Scientist: Our target is a DUF1311 domain-containing protein from Alcaligenaceae, and the site is a mostly helical surface with a short stretch of loop. The binder is a nanobody.

Target sequence: MKNFYVLLVLPALLSPKLSHAQMYSGEYQQCNQAISTIDIIECVGKLTKKWDTRLNQAYKDLMERSNDAQKASLKTSQRLWIQYRDANCGFYADADGTISRIQASECLRHMTMQRSCEMEAANRGEGGPEPGCE

Starting nanobody: QVQLQESGGGLVQAGGSLRLSCAASGRTSEIFEAGWFRQAPGKEREFVAAIVWDDGITNYADSVKGRFTISRDNAKNTVYLQMNSLKPEDTAVYYCAALVELTRYRFKQYWGQGTQVTVSS

Structure prediction before any mutation:
């Protein structure tokens, strides 16, 4: 039991080391300087729209180059991803307190960014990451 | 959808007071935060004050603390900004904003058309 608690604490304490891959890191930090929840959520929402545009383009490109079996798999995976995203970000929205809205909004940004980068990588193959995707 | 309508702007001498109102209509039960922002010519929009709908917690920009008071009237779905000790640098178009829950995890900002406040020296 004591070893289990130590392991849970250590990963949380090391989170800043992985700042580019995690929620509240990278481009989110430009939104974190705002004072109001309204401003923060607007800022995060603009970033999410940027990633949504990239995701839609990457999905389109990948569908166009895919064979019929791959197209079916991609449609299925994207439907499941949307459901997972909605449930996962709903978890953050259900938290108590006023910060839950910021957390849910950042969840949407982070997941949309990650999915965009996954799809762009699939389109590119073994090449290096796209900008913002490290 | 939520519609926001500001009123109460005008011309006032330095040291004076104004009270801005923002009437919300539409799906107002889904508002969970409202506030005031302002934009002077040639400048970016800046935060002024906000109030959390449920618990009434307020937040203010440093430049207005002690001079401005945000409040709300639940029965009227209206947010107020009482502006005292006005200065020429308070001159701007004042916008009402509301943060609305569209779904459990999706939120949207709605904005009014703005009301002009002019503080003469």
């Amino acid at each position: 039991m004591k070893n289990f608690y130590v392991l849970l604490v250590l990963p949380a304490l090391l989170s800043p080391k992985l700042s580019h891959a995690q929620m509240y890191s990278g481009e989110y930090q430009q939104c974190n300087q705002a004072i109001s929840t309204i401003d923060i959520i607007e800022c995060v929402g603009k970033l999410t729209k940027k990633w949504d545009t990239r995701l839609n383009q990457a999905y389109k490109d990948l569908m166009e180059r895919s064979n019929d079996a791959q197209k079916a798999s991609l449609k299925t995976s994207q439907r499941l991803w949307i459901q997972y995203r909605d449930a996962n970000c709903g978890f953050y929205a259900d938290a108590d307190g006023t910060i839950s809205r910021i957390q849910a909004s950042e969840c949407l940004r982070h997941m949309t960014m990650q999915r965009s980068c996954e799809m762009e990588a699939a389109n590119r193959g073994e090449g290096g990451p796209e900008p913002g995707c490290e | 959808q939520v519609q926001l309508q500001e009123s109460g702007g005008g011309l006032v001498q330095a040291g004076g007071s104004l009270r801005l109102s923002c009437a919300a209509s539409g799906r107002t039960s889904e508002i969970f935060e409202a506030g005031w922002f302002r934009q002077a010519p040639g400048k970016e929009r800046e935060f002024v004050a906000a109030i959390v709908w449920d618990d009434g917690i307020t937040n203010y920009a440093d430049s207005v603390k002690g001079r401005f008071t945000i409040s709300r009237d639940n029965a009227k779905n209206t947010v107020y900004l009482q502006m005292n000790s006005l200065k020429p640098e308070d001159t701007a178009v004042y916008y009402c904003a509301a943060l609305v829950e569209l779904t459990r995890y999706r939120f949207k900002q709605y904005w009014g058309q703005g009301t002009q406040v002019t503080v003469s020296s």

Colleague: The structures, and every verdict on whether a change helps or hurts binding, are computed rather than measured. Numbering runs sequentially along each chain, with no antibody scheme, and residues are the binder's unless I assign them to the target.

At the start, framework residues Phe37 and Phe47 cover the patch around target Ile35 and Ile38, while Arg45 pairs with target Glu42. All three binding loops, CDR1 to CDR3, make contact.

Scientist: Consider p.Arg104His with p.Phe107Tyr. Does the pair raise, lower or preserve binding?

Colleague: It raises predicted binding, so this candidate becomes the current lead. In CDR3, Arg104's salt bridge to target Asp94 gives way to a histidine hydrogen bond, plus contact with target Gly90. Tyr107 lies against target Arg101, as phenylalanine did. Both positions keep their partners, and I can't separate their contributions.

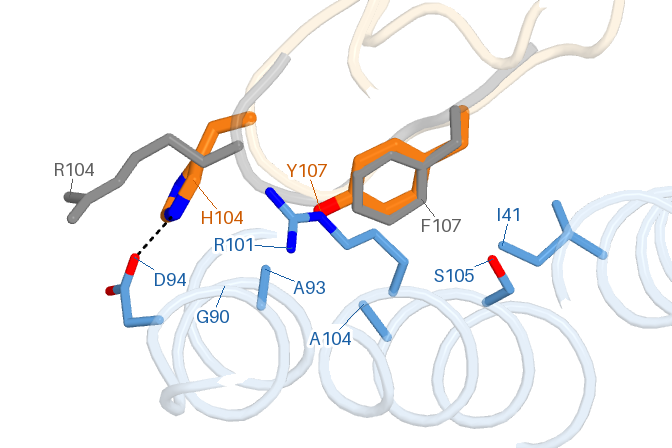
The changes p.Arg104His and p.Phe107Tyr near target Gly90, Asp94 and Arg101, with old side chains gray, new ones orange and target residues blue. These views use one predicted model apiece and draw its polar contacts as dashes; only those that persist from model to model count as bonds in the text.

Scientist: Are p.Asp54Gly, p.Tyr105His and p.Arg106Asn harmful or helpful to the complex?

Colleague: Very harmful, by prediction. In the current lead, Tyr105 hydrogen-bonds to target Arg85 and Asp86 and covers target Cys89, Gly90 and Leu108. Arg106 also touches that leucine, while Asp54 in CDR2 has no consistent partner. The candidate can't be placed reliably, so blaming the loss of tyrosine's broad contact is only a guess.

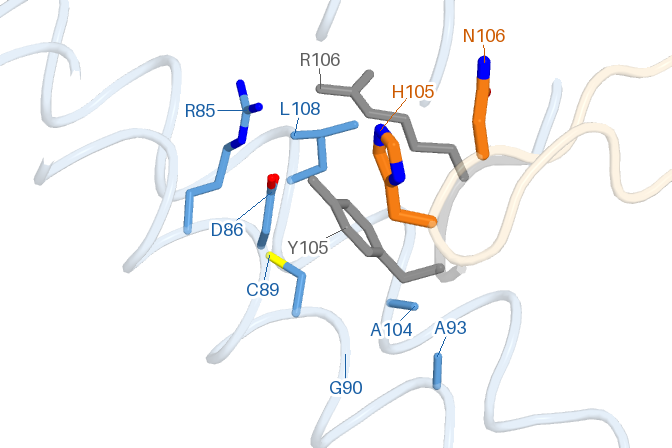
The changes p.Tyr105His and p.Arg106Asn, laid onto the earlier design's pose near target Arg85, Asp86 and Leu108.

Scientist: Would a candidate with p.Val52Phe, p.His104Arg and p.Gln109Val bind more weakly than the current lead, or more strongly?

Colleague: More strongly, the prediction says, and all three carry forward. Phe52 in CDR2 offers target Thr98 a larger surface than valine did. Arg104 regains its salt bridge to target Asp94. Val109 in CDR3 gives up a hydrogen bond to the backbone of target Ile41 and rests on target Ile38 and Glu42. Nonpolar packing and the restored charge pair may both contribute.

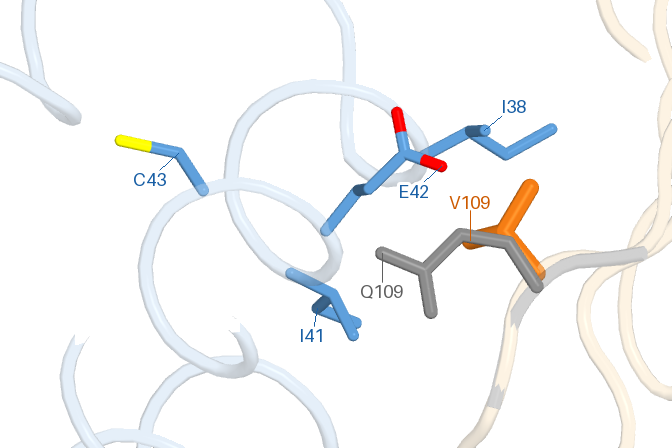
The change p.Gln109Val beside target Ile38, Ile41 and Glu42.

Scientist: What's the binding outcome of p.Gly35Leu with p.Phe52Lys?

Colleague: A large predicted reduction. Leu35 in CDR1 presses against target Ile38, which glycine only grazed. Lys52 replaces the ring on target Thr98 with a positive charge near target Arg101. Glu33 gains a salt bridge to that arginine, but Arg45 loses its own to target Glu42. Crowding and repulsion are both plausible causes.

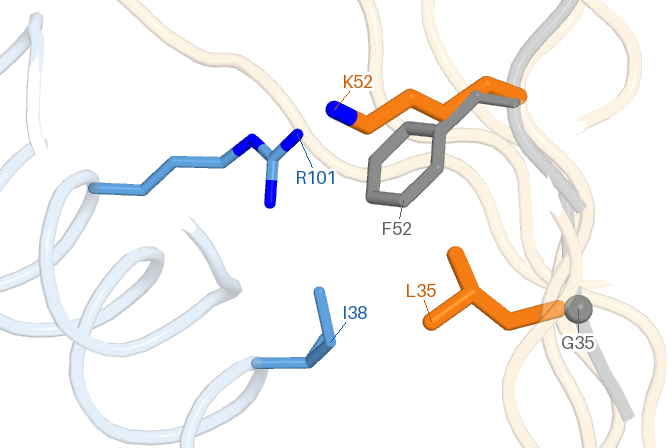
The changes p.Gly35Leu and p.Phe52Lys near target Ile38 and Arg101, with the old binder laid onto the new pose.

Scientist: Choose one label for p.Glu101Gln, p.Tyr105Ala and p.Arg106Gln together: beneficial, detrimental or neutral.

Colleague: Beneficial, as modelled, making this the current lead. Arg106 sat close to target Arg85, and neutral Gln106 removes that pairing of like charges while touching target Leu108. Ala105 keeps only the contact with target Cys89, so tyrosine's wider reach is apparently dispensable here. Binder position 101 has no stable contact either way. Relief of repulsion could explain the gain, though no candidate isolates it.

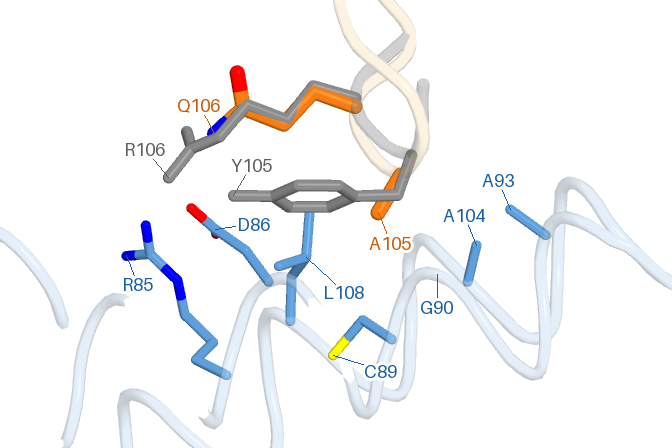
The changes p.Tyr105Ala and p.Arg106Gln near target Arg85, Cys89 and Leu108.

Scientist: Take p.Glu33Phe with p.Ala105Val. Does binding rise, fall or hold?

Colleague: It is predicted to fall sharply. Glu33 in CDR1 lay against target Ile38, and Ala105 against target Cys89, but no dependable arrangement emerges for their replacements. Losing the acid or adding bulk might be responsible; the contacts can't tell us.

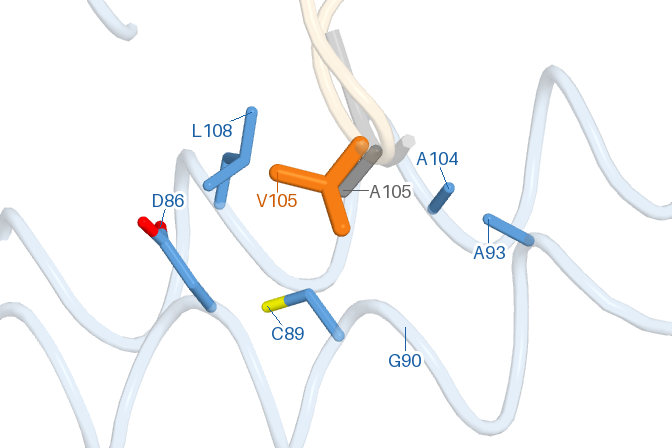
The change p.Ala105Val with target Asp86, Cys89 and Gly90.

Scientist: Is p.Glu33Ser with p.Phe52Met helpful or harmful?

Colleague: Harmful, in the prediction. The shorter Ser33 hardly reaches target Ile38, and Ala97 loses its contact there too. Met52 still meets target Thr98, as the ring did. I suspect thinner coverage of that isoleucine, although the flexible methionine may share the blame.

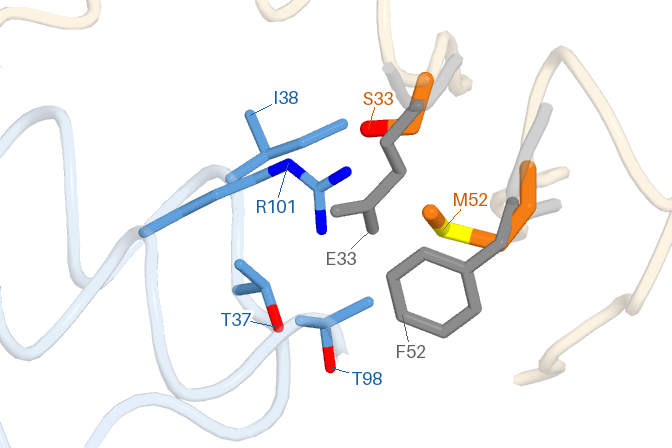
The changes p.Glu33Ser and p.Phe52Met near target Ile38 and Thr98.

Scientist: Would p.Phe32Leu with p.Phe52Glu bind more weakly or more strongly?

Colleague: More strongly, as computed, and this becomes the current lead. Leu32 in CDR1 preserves the packing against target Arg101. Glu52 still touches target Thr98 and adds a salt bridge to that arginine, as does Glu33, though Ala97 leaves target Ile38. Two acids around one positive side chain look like a good match, but the leucine may matter too.

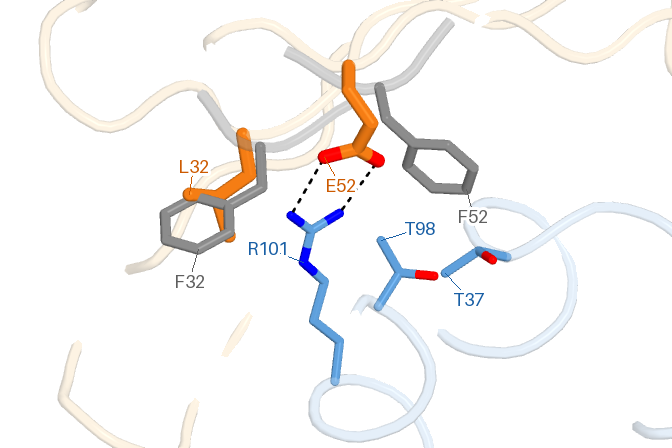
The changes p.Phe32Leu and p.Phe52Glu near target Thr98 and Arg101.

Scientist: What happens to binding with p.Leu99Phe and p.Val109Ala?

Colleague: A steep drop is predicted. In CDR3, Leu99 sat on target Ile41, and phenylalanine spreads onto target Ile38 as well. Ala109 scarcely reaches target Ile38 and Glu42, which valine covered, and Glu33 loses its bridge to target Arg101. Extra bulk at one position apparently doesn't make up for less at the other.

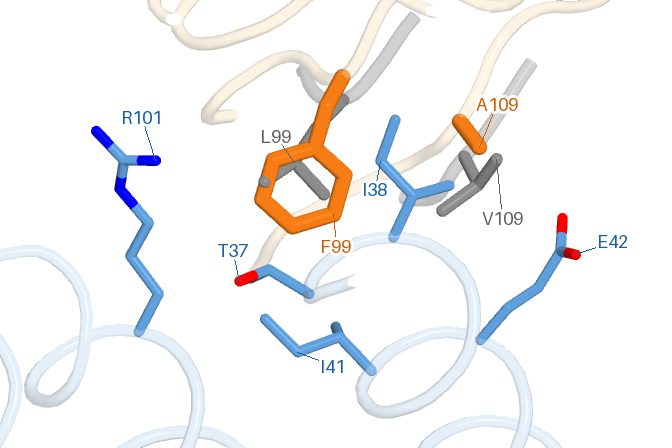
The changes p.Leu99Phe and p.Val109Ala near target Ile38, Ile41 and Glu42.

Scientist: Beneficial, detrimental or neutral: p.Leu32Trp, p.Glu52Phe and p.Ile57Ser?

Colleague: Neutral, by prediction, so the current lead stays. Trp32 and Phe52 maintain contact with target Arg101 and Thr98 respectively, and position 57 in CDR2 has no regular partner before or after. The arginine loses its bridges from positions 33 and 52 but gains one from Asp54, while Phe37 and Ala97 add packing. Those gains may offset the losses.

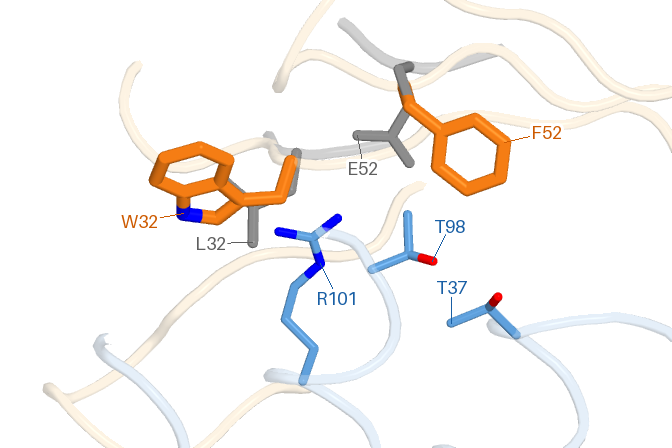
The changes p.Leu32Trp and p.Glu52Phe near target Thr98 and Arg101.

Scientist: Consider p.Arg104Leu, p.Tyr107Phe and p.Val109Arg. Do they raise, lower or preserve binding?

Colleague: They greatly lower predicted binding, and the candidate has no trustworthy placement. Leucine can't reproduce Arg104's salt bridge to target Asp94, and a long, charged Arg109 may fit poorly where valine met target Ile38. Phenylalanine at 107 sat against target Arg101 in the starting design, so it seems a less likely culprit.

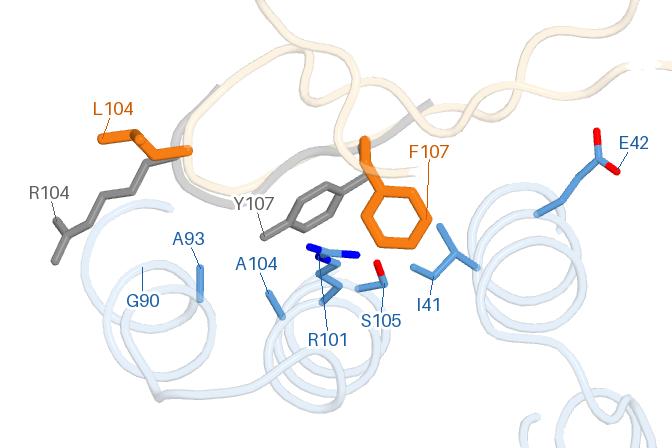
The changes p.Arg104Leu and p.Tyr107Phe, laid onto the earlier design's pose near target Gly90, Ala93 and Arg101.

Scientist: Do p.Leu32Tyr, p.Glu52Trp and p.Tyr107Asp harm the complex or help it?

Colleague: They are expected to harm it. Asp107 swaps ring packing on target Arg101 for a salt bridge, and Tyr32 stays against that residue. Trp52 touches target Thr37 and Thr98, but the bridges from positions 33 and 52 disappear. The new charge pair and some added packing elsewhere seem insufficient to replace what is lost.

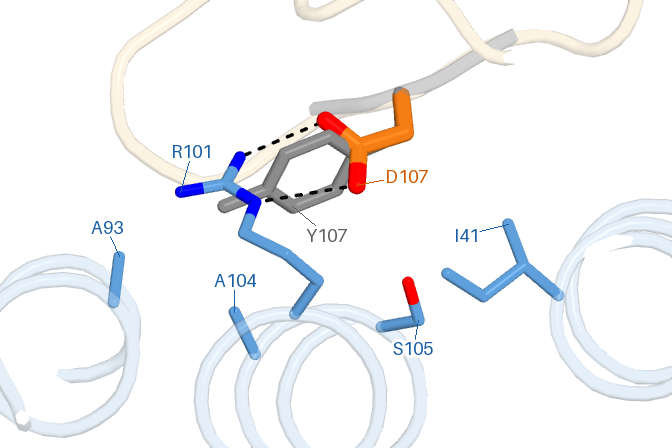
The change p.Tyr107Asp near target Ile41, Ala93 and Arg101.

Scientist: Would p.Asn59Ser with p.Ala105Arg be weaker or stronger than the current lead?

Colleague: Much weaker, as modelled. Ser59 in CDR2 loses a faint contact with target Ile35. Arg105 keeps alanine's contact with target Cys89, reaches target Gly90, and forms a salt bridge and a backbone hydrogen bond with target Asp86. Those contacts look attractive and don't explain the result.

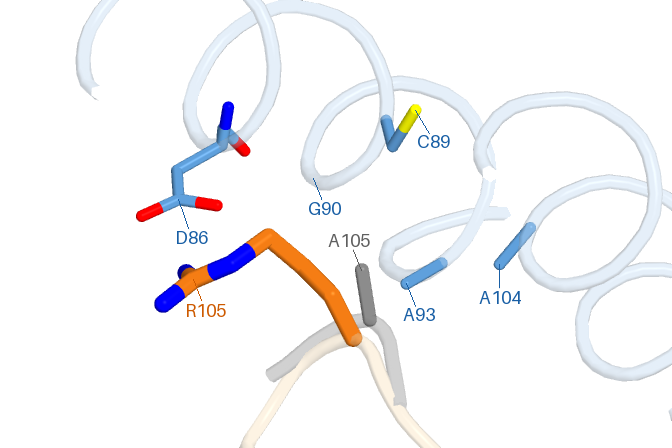
The change p.Ala105Arg beside target Asp86, Cys89 and Gly90.

Scientist: What's the outcome of p.Leu32Ala, p.Glu52Arg and p.Arg104Tyr?

Colleague: A large reduction in computed binding. Ala32 still touches target Arg101, and Arg52 still touches target Thr98, but Glu52's salt bridge is gone. Tyr104 merely brushes target Ala93, abandoning target Gly90 and Asp94. Removing charge pairs from both loops is a plausible cause.

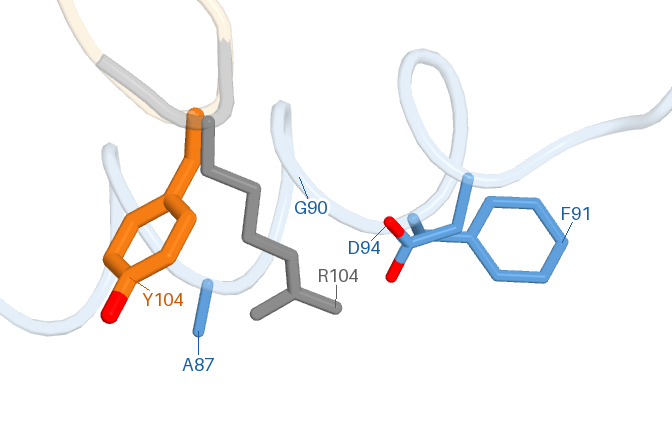
The change p.Arg104Tyr near target Gly90, Phe91 and Asp94.

Scientist: Pick a label for p.Leu99Thr with p.Arg104Phe: beneficial, detrimental or neutral.

Colleague: Strongly detrimental, by prediction. Thr99 only skims target Ile38 and Ile41, whereas leucine sat firmly on the latter. Phe104 lies against target Asp86 and Gly90 but can't pair with target Asp94. Either the lost hydrophobic packing or the lost salt bridge could account for it.

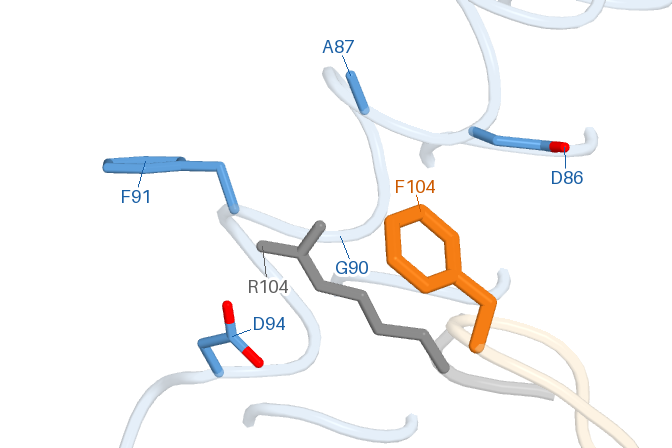
The change p.Arg104Phe near target Asp86, Gly90 and Asp94.

Scientist: Consider p.Glu33Val with p.Gly35Ile. Is binding raised, lowered or preserved?

Colleague: Lowered a great deal, in the prediction. Val33 gives up both the packing on target Ile38 and the bridge to target Arg101, which it now just grazes. Ile35 contacts target Ile38 more fully than glycine did, as leucine did earlier. That may be space the target needs, though neither change at 35 comes alone.

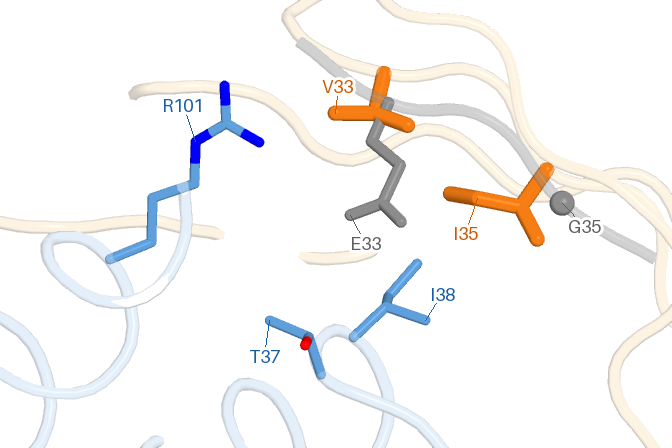
The changes p.Glu33Val and p.Gly35Ile near target Thr37, Ile38 and Arg101.

Scientist: Are p.Asn59Ser, p.Leu99Lys and p.Arg104Lys harmful or helpful?

Colleague: Very harmful to predicted binding. Lys104 retains arginine's contacts with target Gly90 and Asp94, and Ser59 loses the light touch on target Ile35. Lys99 lies along target Ile38 and Ile41 and, like Glu33, gains a hydrogen bond to target Thr37. However, it brings positive charge onto a hydrophobic patch near target Arg101. That is my main suspect, though the other changes aren't cleared.

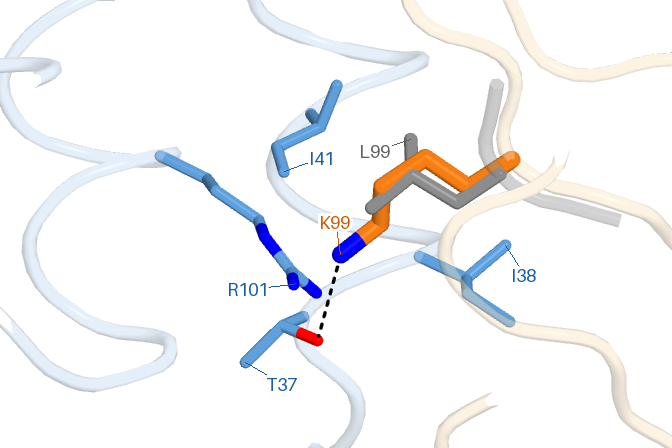
The change p.Leu99Lys among target Thr37, Ile38, Ile41 and Arg101.

Scientist: Which design comes out best overall?

Colleague: The current lead, established by p.Phe32Leu with p.Phe52Glu, which is predicted to bind far better than the start and has a confidently modelled interface. Relative to the starting nanobody, it carries p.Phe32Leu, p.Val52Glu, p.Glu101Gln, p.Tyr105Ala, p.Arg106Gln, p.Phe107Tyr and p.Gln109Val.

Its sequence: QVQLQESGGGLVQAGGSLRLSCAASGRTSEILEAGWFRQAPGKEREFVAAIEWDDGITNYADSVKGRFTISRDNAKNTVYLQMNSLKPEDTAVYYCAALVQLTRAQYKVYWGQGTQVTVSS

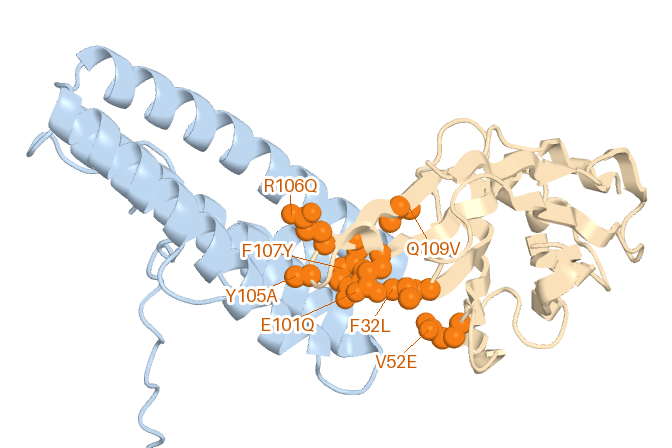
The whole final complex, with the target pale blue, the binder pale orange and side chains that differ from the start as orange spheres.

Scientist: So what does this target want from a binder?

Colleague: The predictions favor surrounding target Arg101 with acids at 33 and 52 and packing from Leu32 and Tyr107, although Phe52 does about as well in one combination. Target Ile38 and Ile41 suit medium-sized aliphatic side chains, Leu99 and Val109, with glycine left at 35. Framework Phe37 and Phe47 extend that coverage, while Arg45 and Trp111 engage target Glu42.

They also favor a partner for target Asp94 at 104, with arginine retained and histidine workable, followed by small Ala105 on target Cys89 and neutral Gln106 on target Leu108.

Because the changes come in groups, the cautions are inferences too. The predictions argue against positive charge at 52 or 99, bulk at 35, losing Glu33, shrinking 99 or 109, and leucine, phenylalanine or tyrosine at 104.